Substitutions in an antibody Fv modelled against an AbrB family regulator

The binder covers a largely acidic surface of an AbrB family transcriptional regulator from Oscillospiraceae, made up of loops, strand residues and a helical patch bearing methionine, tyrosine and lysine. All structures are computed, and each change in binding reflects how a structure prediction model rates the variant's interface, with nothing measured.

Target sequence: MKHKIIDLTEPDNGCEGYQEGEEPTVTLTLDDGRRILVPDMTAYKMGWDTGAEISDEDIEKYTREA

Starting Fv: VH: QVQLVESGGGLVKPGGSLRLSCAASGFTFSNFLMTWIRQAPGQGLEWVSYINVLDDETYYADSVKGRFTISRDNAKNSLFLQMNSLRVEDTAVYYCARTGYFGSPYVWGQGTTVTVSS VL: DIQMTQSPSSLSASVGDRVTITCRASQSVRRYLNWYQQKPGKAPKLLIYAASKLQSGVPSRFSGSGSGTDFTLTISSLQPEDFATYYCQQSYYGSSWTFGQGTRLEIK

Backbone model:
């Protein structure tokens, strides 16, 4: 099953989100109300931005813990 | 502190080769998209190449495609640019940069100078 | 390649002036447009990313707007330290990245 992406947003602390061994992530806001964290390079590569879709399989595979 | 230091620049004749290095410190190098950007004397910025976090995913400006190769060694926190078949128009200061969100180079090295001249 | 064209190529202005620099992409880059300031002998400094987001430590007199193909950098009240060259750069994934040719901002 696929979900529409409403928005792609960076962390509130901006440039500092690239610190100390933390994998850089962005938030995908989905049309079902979920907000999930994925690696930002993966999101750019996969085109996970406003109006695109993400599958349940990719959500399971790429979602990171906060 | 985050630091990027380029090296390997120099004087070379047209048709020659150089290998540029960029030593990174103060961050988890393997997490970041890295890029080379150059600036010819008195000219604007020109993007050269980037390598994403997967080191087989590389991109090049048309002006260098087929002649330059970007690579990284995550174990050594190092970025490289192999430059072959150099031309006079490749003369520039070469910067390495760590890229931020939305493909935004925001940590830059001091640059290393390449001069291609007969 | 996506061509990026800046206007004007150079500009003279006085301290306190409102300054506007534009950047046009040859095809849509959505919001993947960044702005840089460069002073002689120095590496560029990121000012604005994702068209309108202010980089940490950059004064609030700098702002960016636009999406798609037409983008604007505005300095609301020019300061002496703002005399520099400004570049836009597109970072749309899946294509090569490109910079605009630059806009030199000089003291009048």
């Amino acid at each position: 099953m696929k979900h529409k992406i409403i928005d792609l947003t960076e962390p509130d602390n901006g440039c500092e989100g690239y610190q100390e061994g933390e994998e850089p992530t962005v938030t995908l806001t989905l049309d079902d109300g979920r907000r999930i964290l994925v690696p930002d390079m993966t999101a750019y590569k996969m085109g996970w931005d406003t109006g695109a879709e993400i599958s349940d399989e990719d959500i399971e595979k790429y979602t990171r813990e906060a | 502190q985050v630091q990027l230091v380029e090296s390997g620049g120099g004087l070379v004749k047209p048709g020659g080769s150089l290998r540029l290095s960029c030593a990174a410190s103060g961050f988890t190098f393997s997490n970041f998209l890295m890029t080379w950007i150059r600036q010819a004397p008195g000219q604007g910025l020109e993007w050269v190449s980037y390598i994403n976090v997967l080191d087989d995913e590389t991109y090049y400006a048309d002006s260098v495609k087929g002649r330059f190769t970007i690579s990284r060694d995550n174990a050594k926190n190092s970025l490289f640019l192999q430059m072959n078949s150099l031309r006079v128009e490749d003369t520039a200061v070469y910067y390495c940069a760590r890229t931020g969100y939305f493909g935004s180079p925001y940590v830059w090295g001091q640059g290393t100078t390449v001069t291609v001249s007969s | 390649d996506i061509q990026m064209t800046q206007s004007p190529s150079s500009l003279s202005a006085s301290v306190g002036d409102r300054v506007t620099i534009t950047c046009r992409a040859s095809q849509s880059v959505r919001r993947y447009l960044n702005w840089y300031q460069q002073k002689p002998g120095k590496a560029p400094k990121l000012l604005i990313y994702a068209a309108s987001k202010l980089q940490s430590g950059v004064p609030s007199r700098f702002s960016g707007s636009g999406s798609g193909t037409d983008f604007t950098l505005t300095i609301s009240s020019l300061q002496p330290e703002d005399f520099a060259t400004y570049y836009c750069q597109q970072s749309y994934y899946g294509s090569s990245w490109t910079f605009g040719q630059g806009t030199r901002l000089e003291i009048k």

Numbering is sequential along each chain and follows no antibody scheme. Binder residues are marked heavy-chain or light-chain, and unmarked residues belong to the target. Each step is compared with the parent sequence, the best design up to that point.

1. Light-chain S56->H in CDR-L2 and light-chain Y93->V in CDR-L3 together raise computed binding. Neither original residue has a steady contact with the target, whereas the histidine rests against E16 and the valine against Y44 and G47. The added contact may explain the gain, but neither substitution is tested alone. Both enter the parent sequence.

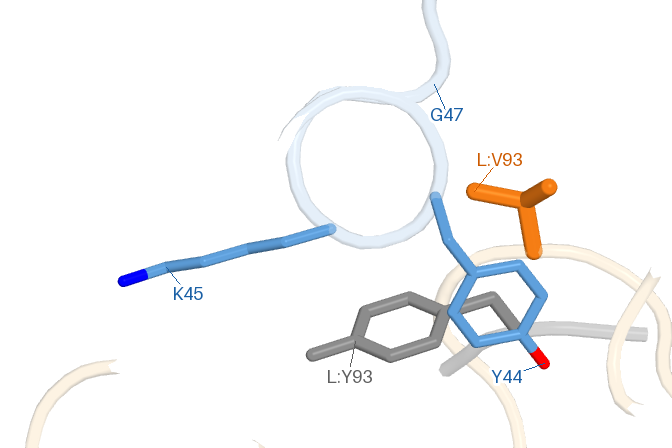
Light-chain Y93->V beside target Y44, K45 and G47, with the old side chain gray, the new one orange and target residues blue, as in all close-ups. These views use one predicted model apiece and draw its polar contacts as dashes; some don't hold up in repeat predictions, and the text doesn't count them.

2. With heavy-chain Y101->N in CDR-H3, the variant scores far below the parent sequence. The tyrosine lies among E10, P11, G14, C15, Y18, V26 and D40, and hydrogen-bonds to Y18 and the T25 backbone. The asparagine variant cannot be placed reliably on the target, probably because a short amide leaves much of this pocket empty.

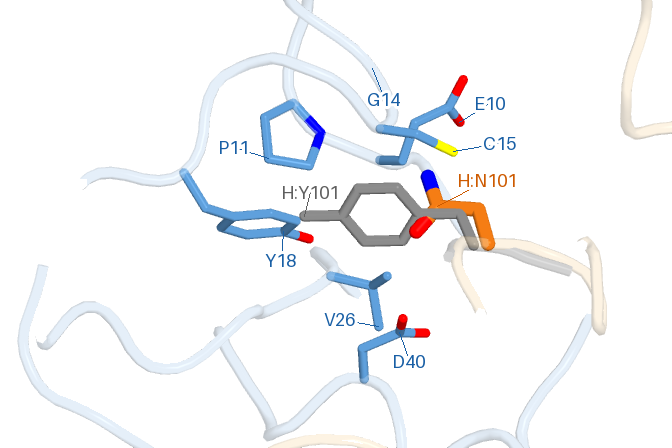
Heavy-chain Y101->N, laid onto the earlier design's pose, with target E10, P11, G14, C15, Y18, V26 and D40.

3. Heavy-chain Y106->W in CDR-H3 leaves computed binding about the same. The tyrosine touches C15 and hydrogen-bonds to its backbone. Tryptophan loses that bond but covers both C15 and E16, while heavy-chain N52 gains a hydrogen bond to the M41 backbone. These changes seem to balance, and the tyrosine stays.

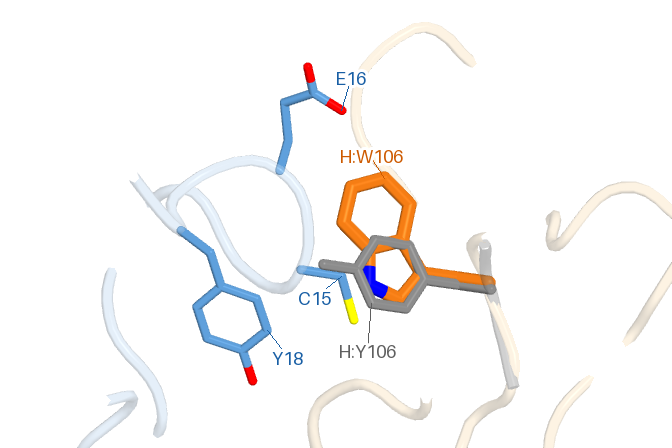
Heavy-chain Y106->W near target C15, E16 and Y18.

4. Heavy-chain G100->L in CDR-H3 is predicted to destabilize the complex greatly. The glycine only grazes C15 and D40, and with leucine the model finds no dependable binding arrangement. A side chain here may crowd the target or distort the loop that presents heavy-chain Y101.

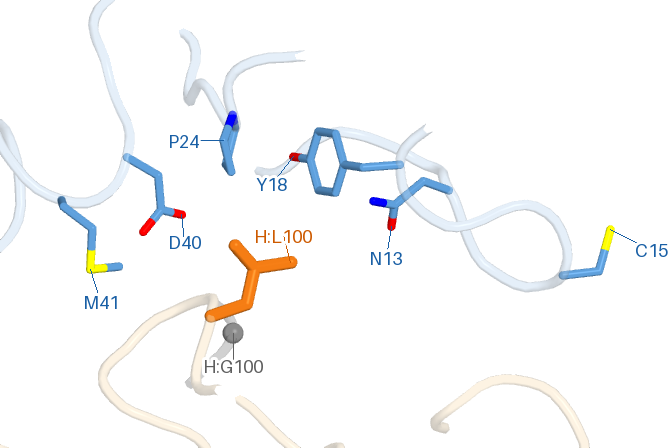
Heavy-chain G100->L with target N13, C15, Y18, P24, D40 and M41.

5. Computed binding falls steeply with heavy-chain Y101->K. Lysine might seem a match for E10 and D40, but the variant's placement becomes uncertain. A thin, flexible chain presumably cannot replace the ring's broad contact with P11, Y18 and V26.

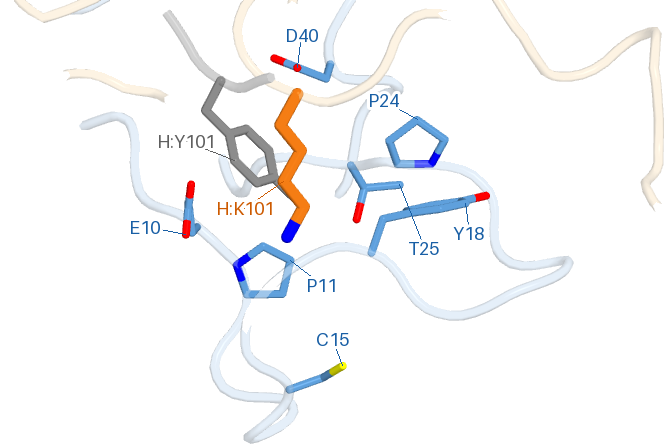
Heavy-chain Y101->K among target E10, P11, C15, Y18, P24, T25 and D40.

6. Heavy-chain Y101->R makes the modelled interaction much weaker. Arginine offers a flat, hydrogen-bonding end group, yet it too yields no trustworthy complex. Together with asparagine and lysine, it suggests that the pocket depends on tyrosine's shape and partly nonpolar surface more than on polarity or charge.

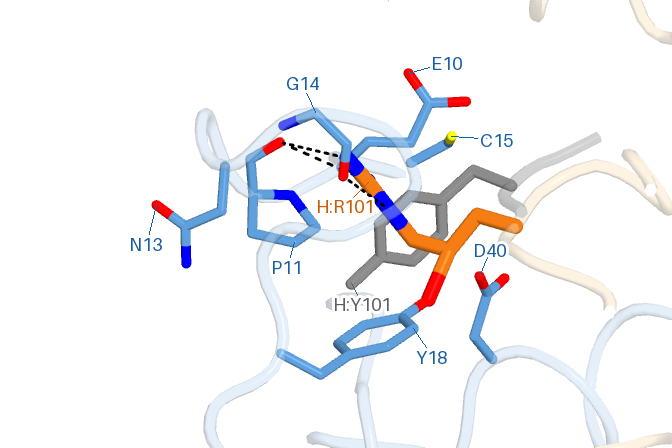
Heavy-chain Y101->R among target E10, P11, N13, G14, C15, Y18 and D40.

7. Heavy-chain N52->I in CDR-H2 is predicted to stabilize the complex. Asparagine only skims M41 and K45, whereas isoleucine settles against both, plausibly suiting the methionine and the hydrocarbon stem of the lysine. Heavy-chain D55 gains a salt bridge to K45, although heavy-chain L33 and V53 lose their contact with M41. The isoleucine is carried forward.

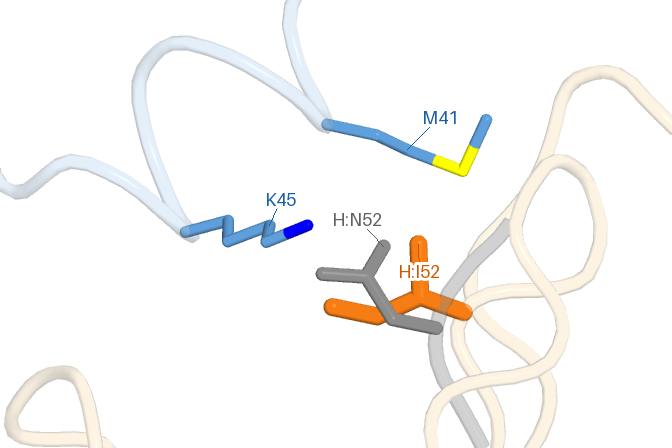
Heavy-chain N52->I beside target M41 and K45.

8. Heavy-chain G103->Y in CDR-H3 scores far below the parent sequence. The glycine makes only marginal contact with Y44, and the tyrosine variant has no well-defined position on the target. There may be no room for a ring, or the loop may need glycine's backbone freedom.

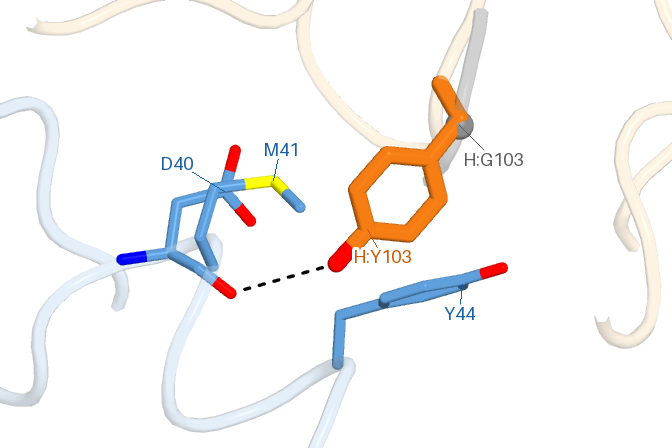
Heavy-chain G103->Y near target D40, M41 and Y44.

9. The modelled interaction is essentially unchanged by heavy-chain L33->M in CDR-H1. Leucine now lies against Y44, and methionine keeps this contact while also reaching M41. Light-chain V93 loses touch with G47. Either hydrophobic side chain appears adequate, and leucine is retained.

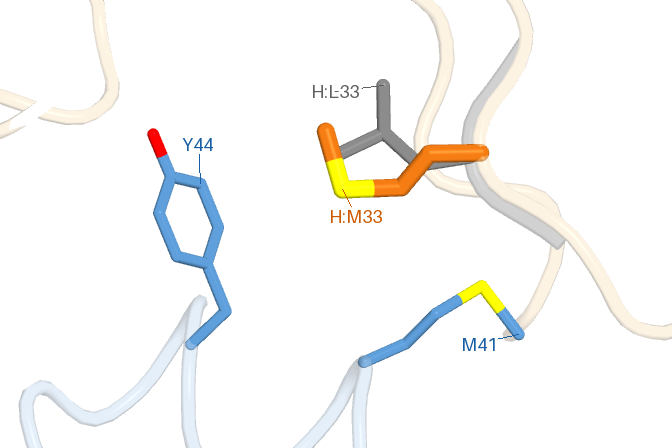
Heavy-chain L33->M beside target M41 and Y44.

10. Light-chain K53->Y in CDR-L2 sends computed binding sharply down. The lysine lies along E10 and forms a salt bridge with it. Tyrosine cannot supply that charge, which is a likely reason the model no longer docks the variant convincingly.

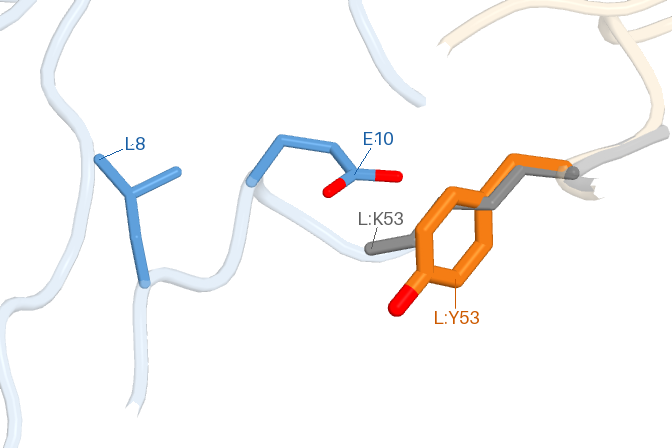
Light-chain K53->Y, laid onto the earlier design's pose, with target L8 and E10.

11. With light-chain R31->V in CDR-L1, the modelled interaction gets weaker. Arginine forms a salt bridge with D49 and a hydrogen bond to the L8 backbone, while the short, nonpolar valine makes no lasting contact. Light-chain V93 also loses G47. Neighboring light-chain R30 takes over the bridge to D49, which may limit the loss, but the variant is set aside.

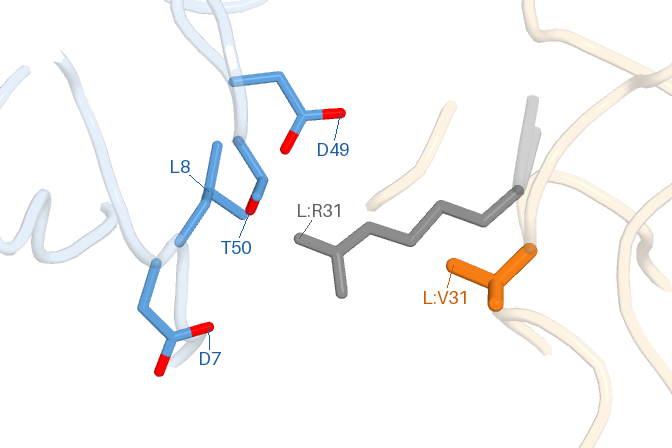
Light-chain R31->V with target D7, L8, D49 and T50.

12. Heavy-chain Y101->N, now in the parent sequence carrying heavy-chain I52, again scores far below it. Here the tyrosine contacts E10, P11, G14, C15, P24, V26 and D40 and bonds to the T25 backbone. As before, asparagine gives no reliable placement, so the CDR-H2 substitution does not appear to make the ring dispensable.

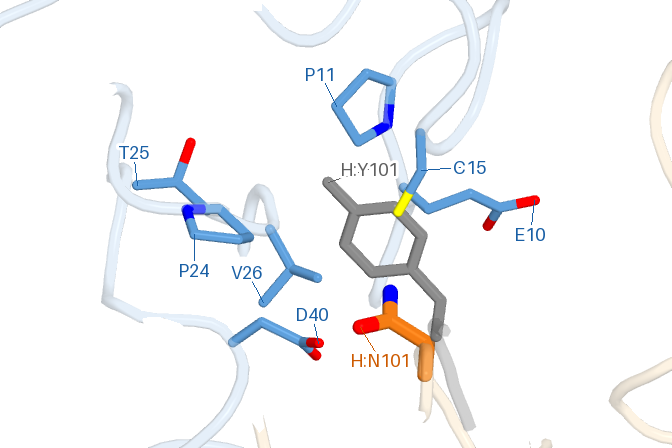
Heavy-chain Y101->N, laid onto the earlier design's pose, with target E10, P11, C15, P24, T25, V26 and D40.

13. Combining heavy-chain G100->D with light-chain R31->H is predicted to destabilize the complex severely. Aspartate presses against C15, which glycine only brushes, and heavy-chain Y101 loses its bond to the T25 backbone. Histidine hydrogen-bonds to D49 but lacks arginine's salt bridge and its bond to L8. Elsewhere, heavy-chain V53 replaces heavy-chain I52 against M41, and new contacts form from heavy-chain L54 to Y62 and light-chain W97 to Y44. The loss cannot be assigned to either substitution, though both positions also fare poorly when changed alone to other residues.

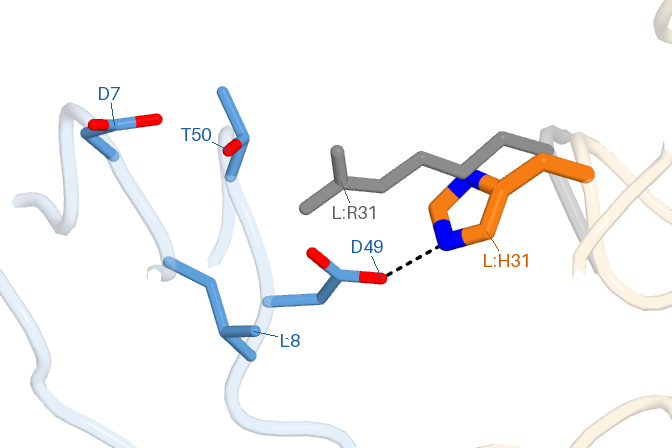
Light-chain R31->H with target D7, L8, D49 and T50.

14. Heavy-chain F32->L in CDR-H1 scores about level with the parent sequence. Phenylalanine spans Y18 and P24, while leucine reaches only P24. Heavy-chain T28 and N31 lose their hydrogen bonds to the G21 and E22 backbones, but the threonine now bonds to E20 and heavy-chain L33 regains M41. The rearrangement apparently offsets the smaller side chain, and phenylalanine stays.

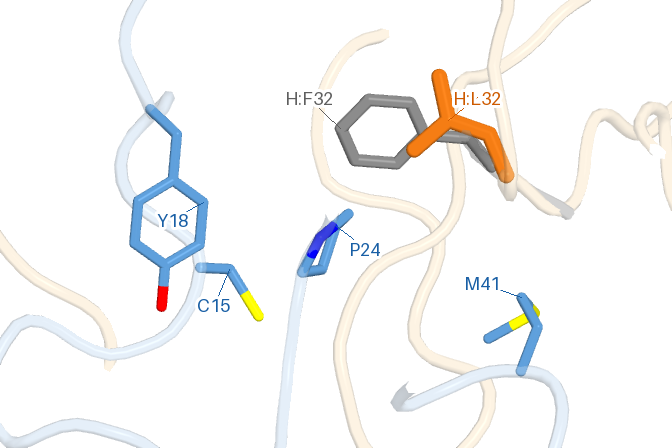
Heavy-chain F32->L near target C15, Y18, P24 and M41.

15. Computed binding drops a long way with heavy-chain L33->D. Leucine's contact with Y44 is lost, and the aspartate touches M41 while sitting close to the like-charged D40. Heavy-chain I52 and D55 release K45, and light-chain Y32 stops resting against D49. New contacts from heavy-chain L54 and F102 do not compensate. Since methionine is tolerated here, charge repulsion and lost hydrophobic surface are the likely causes.

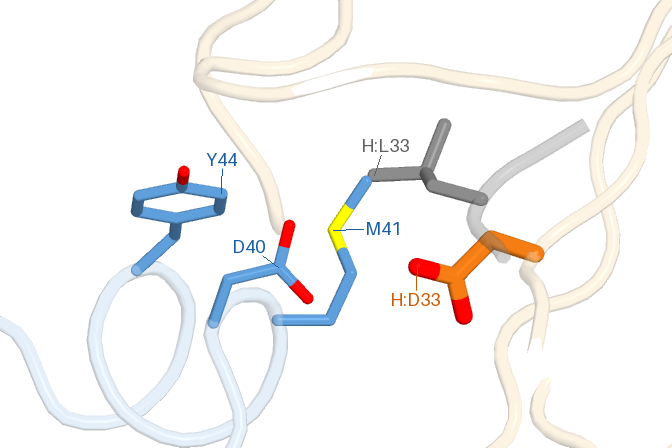
Heavy-chain L33->D with target D40, M41 and Y44.

16. Heavy-chain V53->F in CDR-H2 makes the modelled interaction stronger. Valine hardly reaches M41, whereas the ring extends over M41, T42 and K45. This wider cover of the helix seems to outweigh losing the salt bridge from heavy-chain D55 to K45 and the contact of light-chain V93 with G47. The phenylalanine is kept.

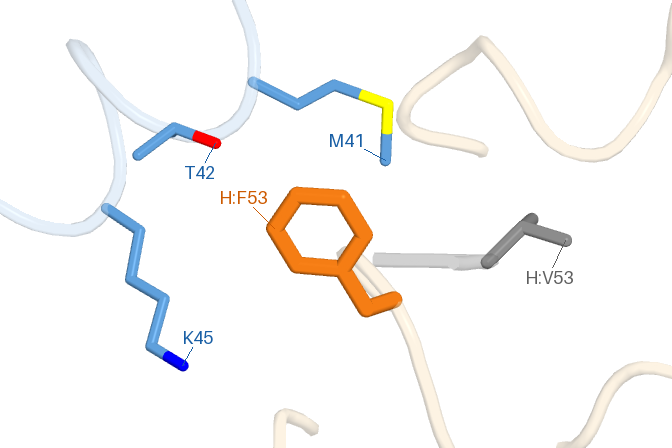
Heavy-chain V53->F beside target M41, T42 and K45.

The best design overall carries heavy-chain N52->I and V53->F with light-chain S56->H and Y93->V. It scores far above the starting Fv, and its predicted interface is moderately confident. Neither substituted light-chain residue keeps a steady target contact in this model, so their contribution remains unclear.

Final Fv: VH: QVQLVESGGGLVKPGGSLRLSCAASGFTFSNFLMTWIRQAPGQGLEWVSYIIFLDDETYYADSVKGRFTISRDNAKNSLFLQMNSLRVEDTAVYYCARTGYFGSPYVWGQGTTVTVSS VL: DIQMTQSPSSLSASVGDRVTITCRASQSVRRYLNWYQQKPGKAPKLLIYAASKLQHGVPSRFSGSGSGTDFTLTISSLQPEDFATYYCQQSYVGSSWTFGQGTRLEIK

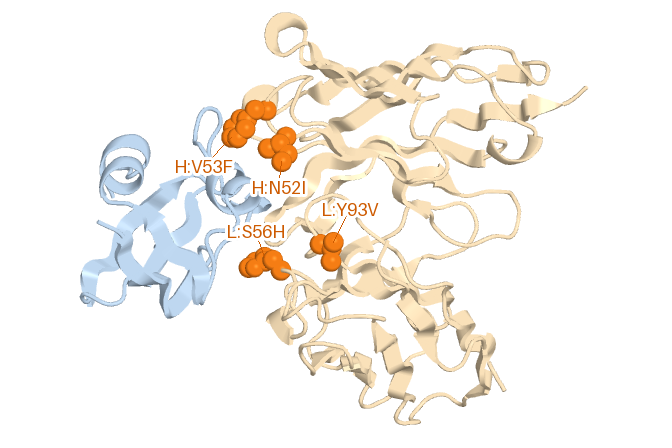
The whole final complex, with the target pale blue, the binder pale orange and side chains that differ from the start as orange spheres.

The predictions favor a tyrosine at heavy-chain 101, filling the pocket around P11, Y18 and V26, with glycines retained at heavy-chain 100 and 103. They favor hydrophobic cover of the M41 to K45 helix: isoleucine at heavy-chain 52, phenylalanine at heavy-chain 53, and leucine or methionine at heavy-chain 33. Long, positive side chains suit the acidic residues, with light-chain K53 facing E10 and light-chain R31 facing D49. Heavy-chain 32 accepts phenylalanine or leucine, and heavy-chain 106 tyrosine or tryptophan. The models argue against swapping the pocket tyrosine for an amide or a basic residue, adding bulk at either glycine, removing the light-chain charges, or placing an acid beside D40.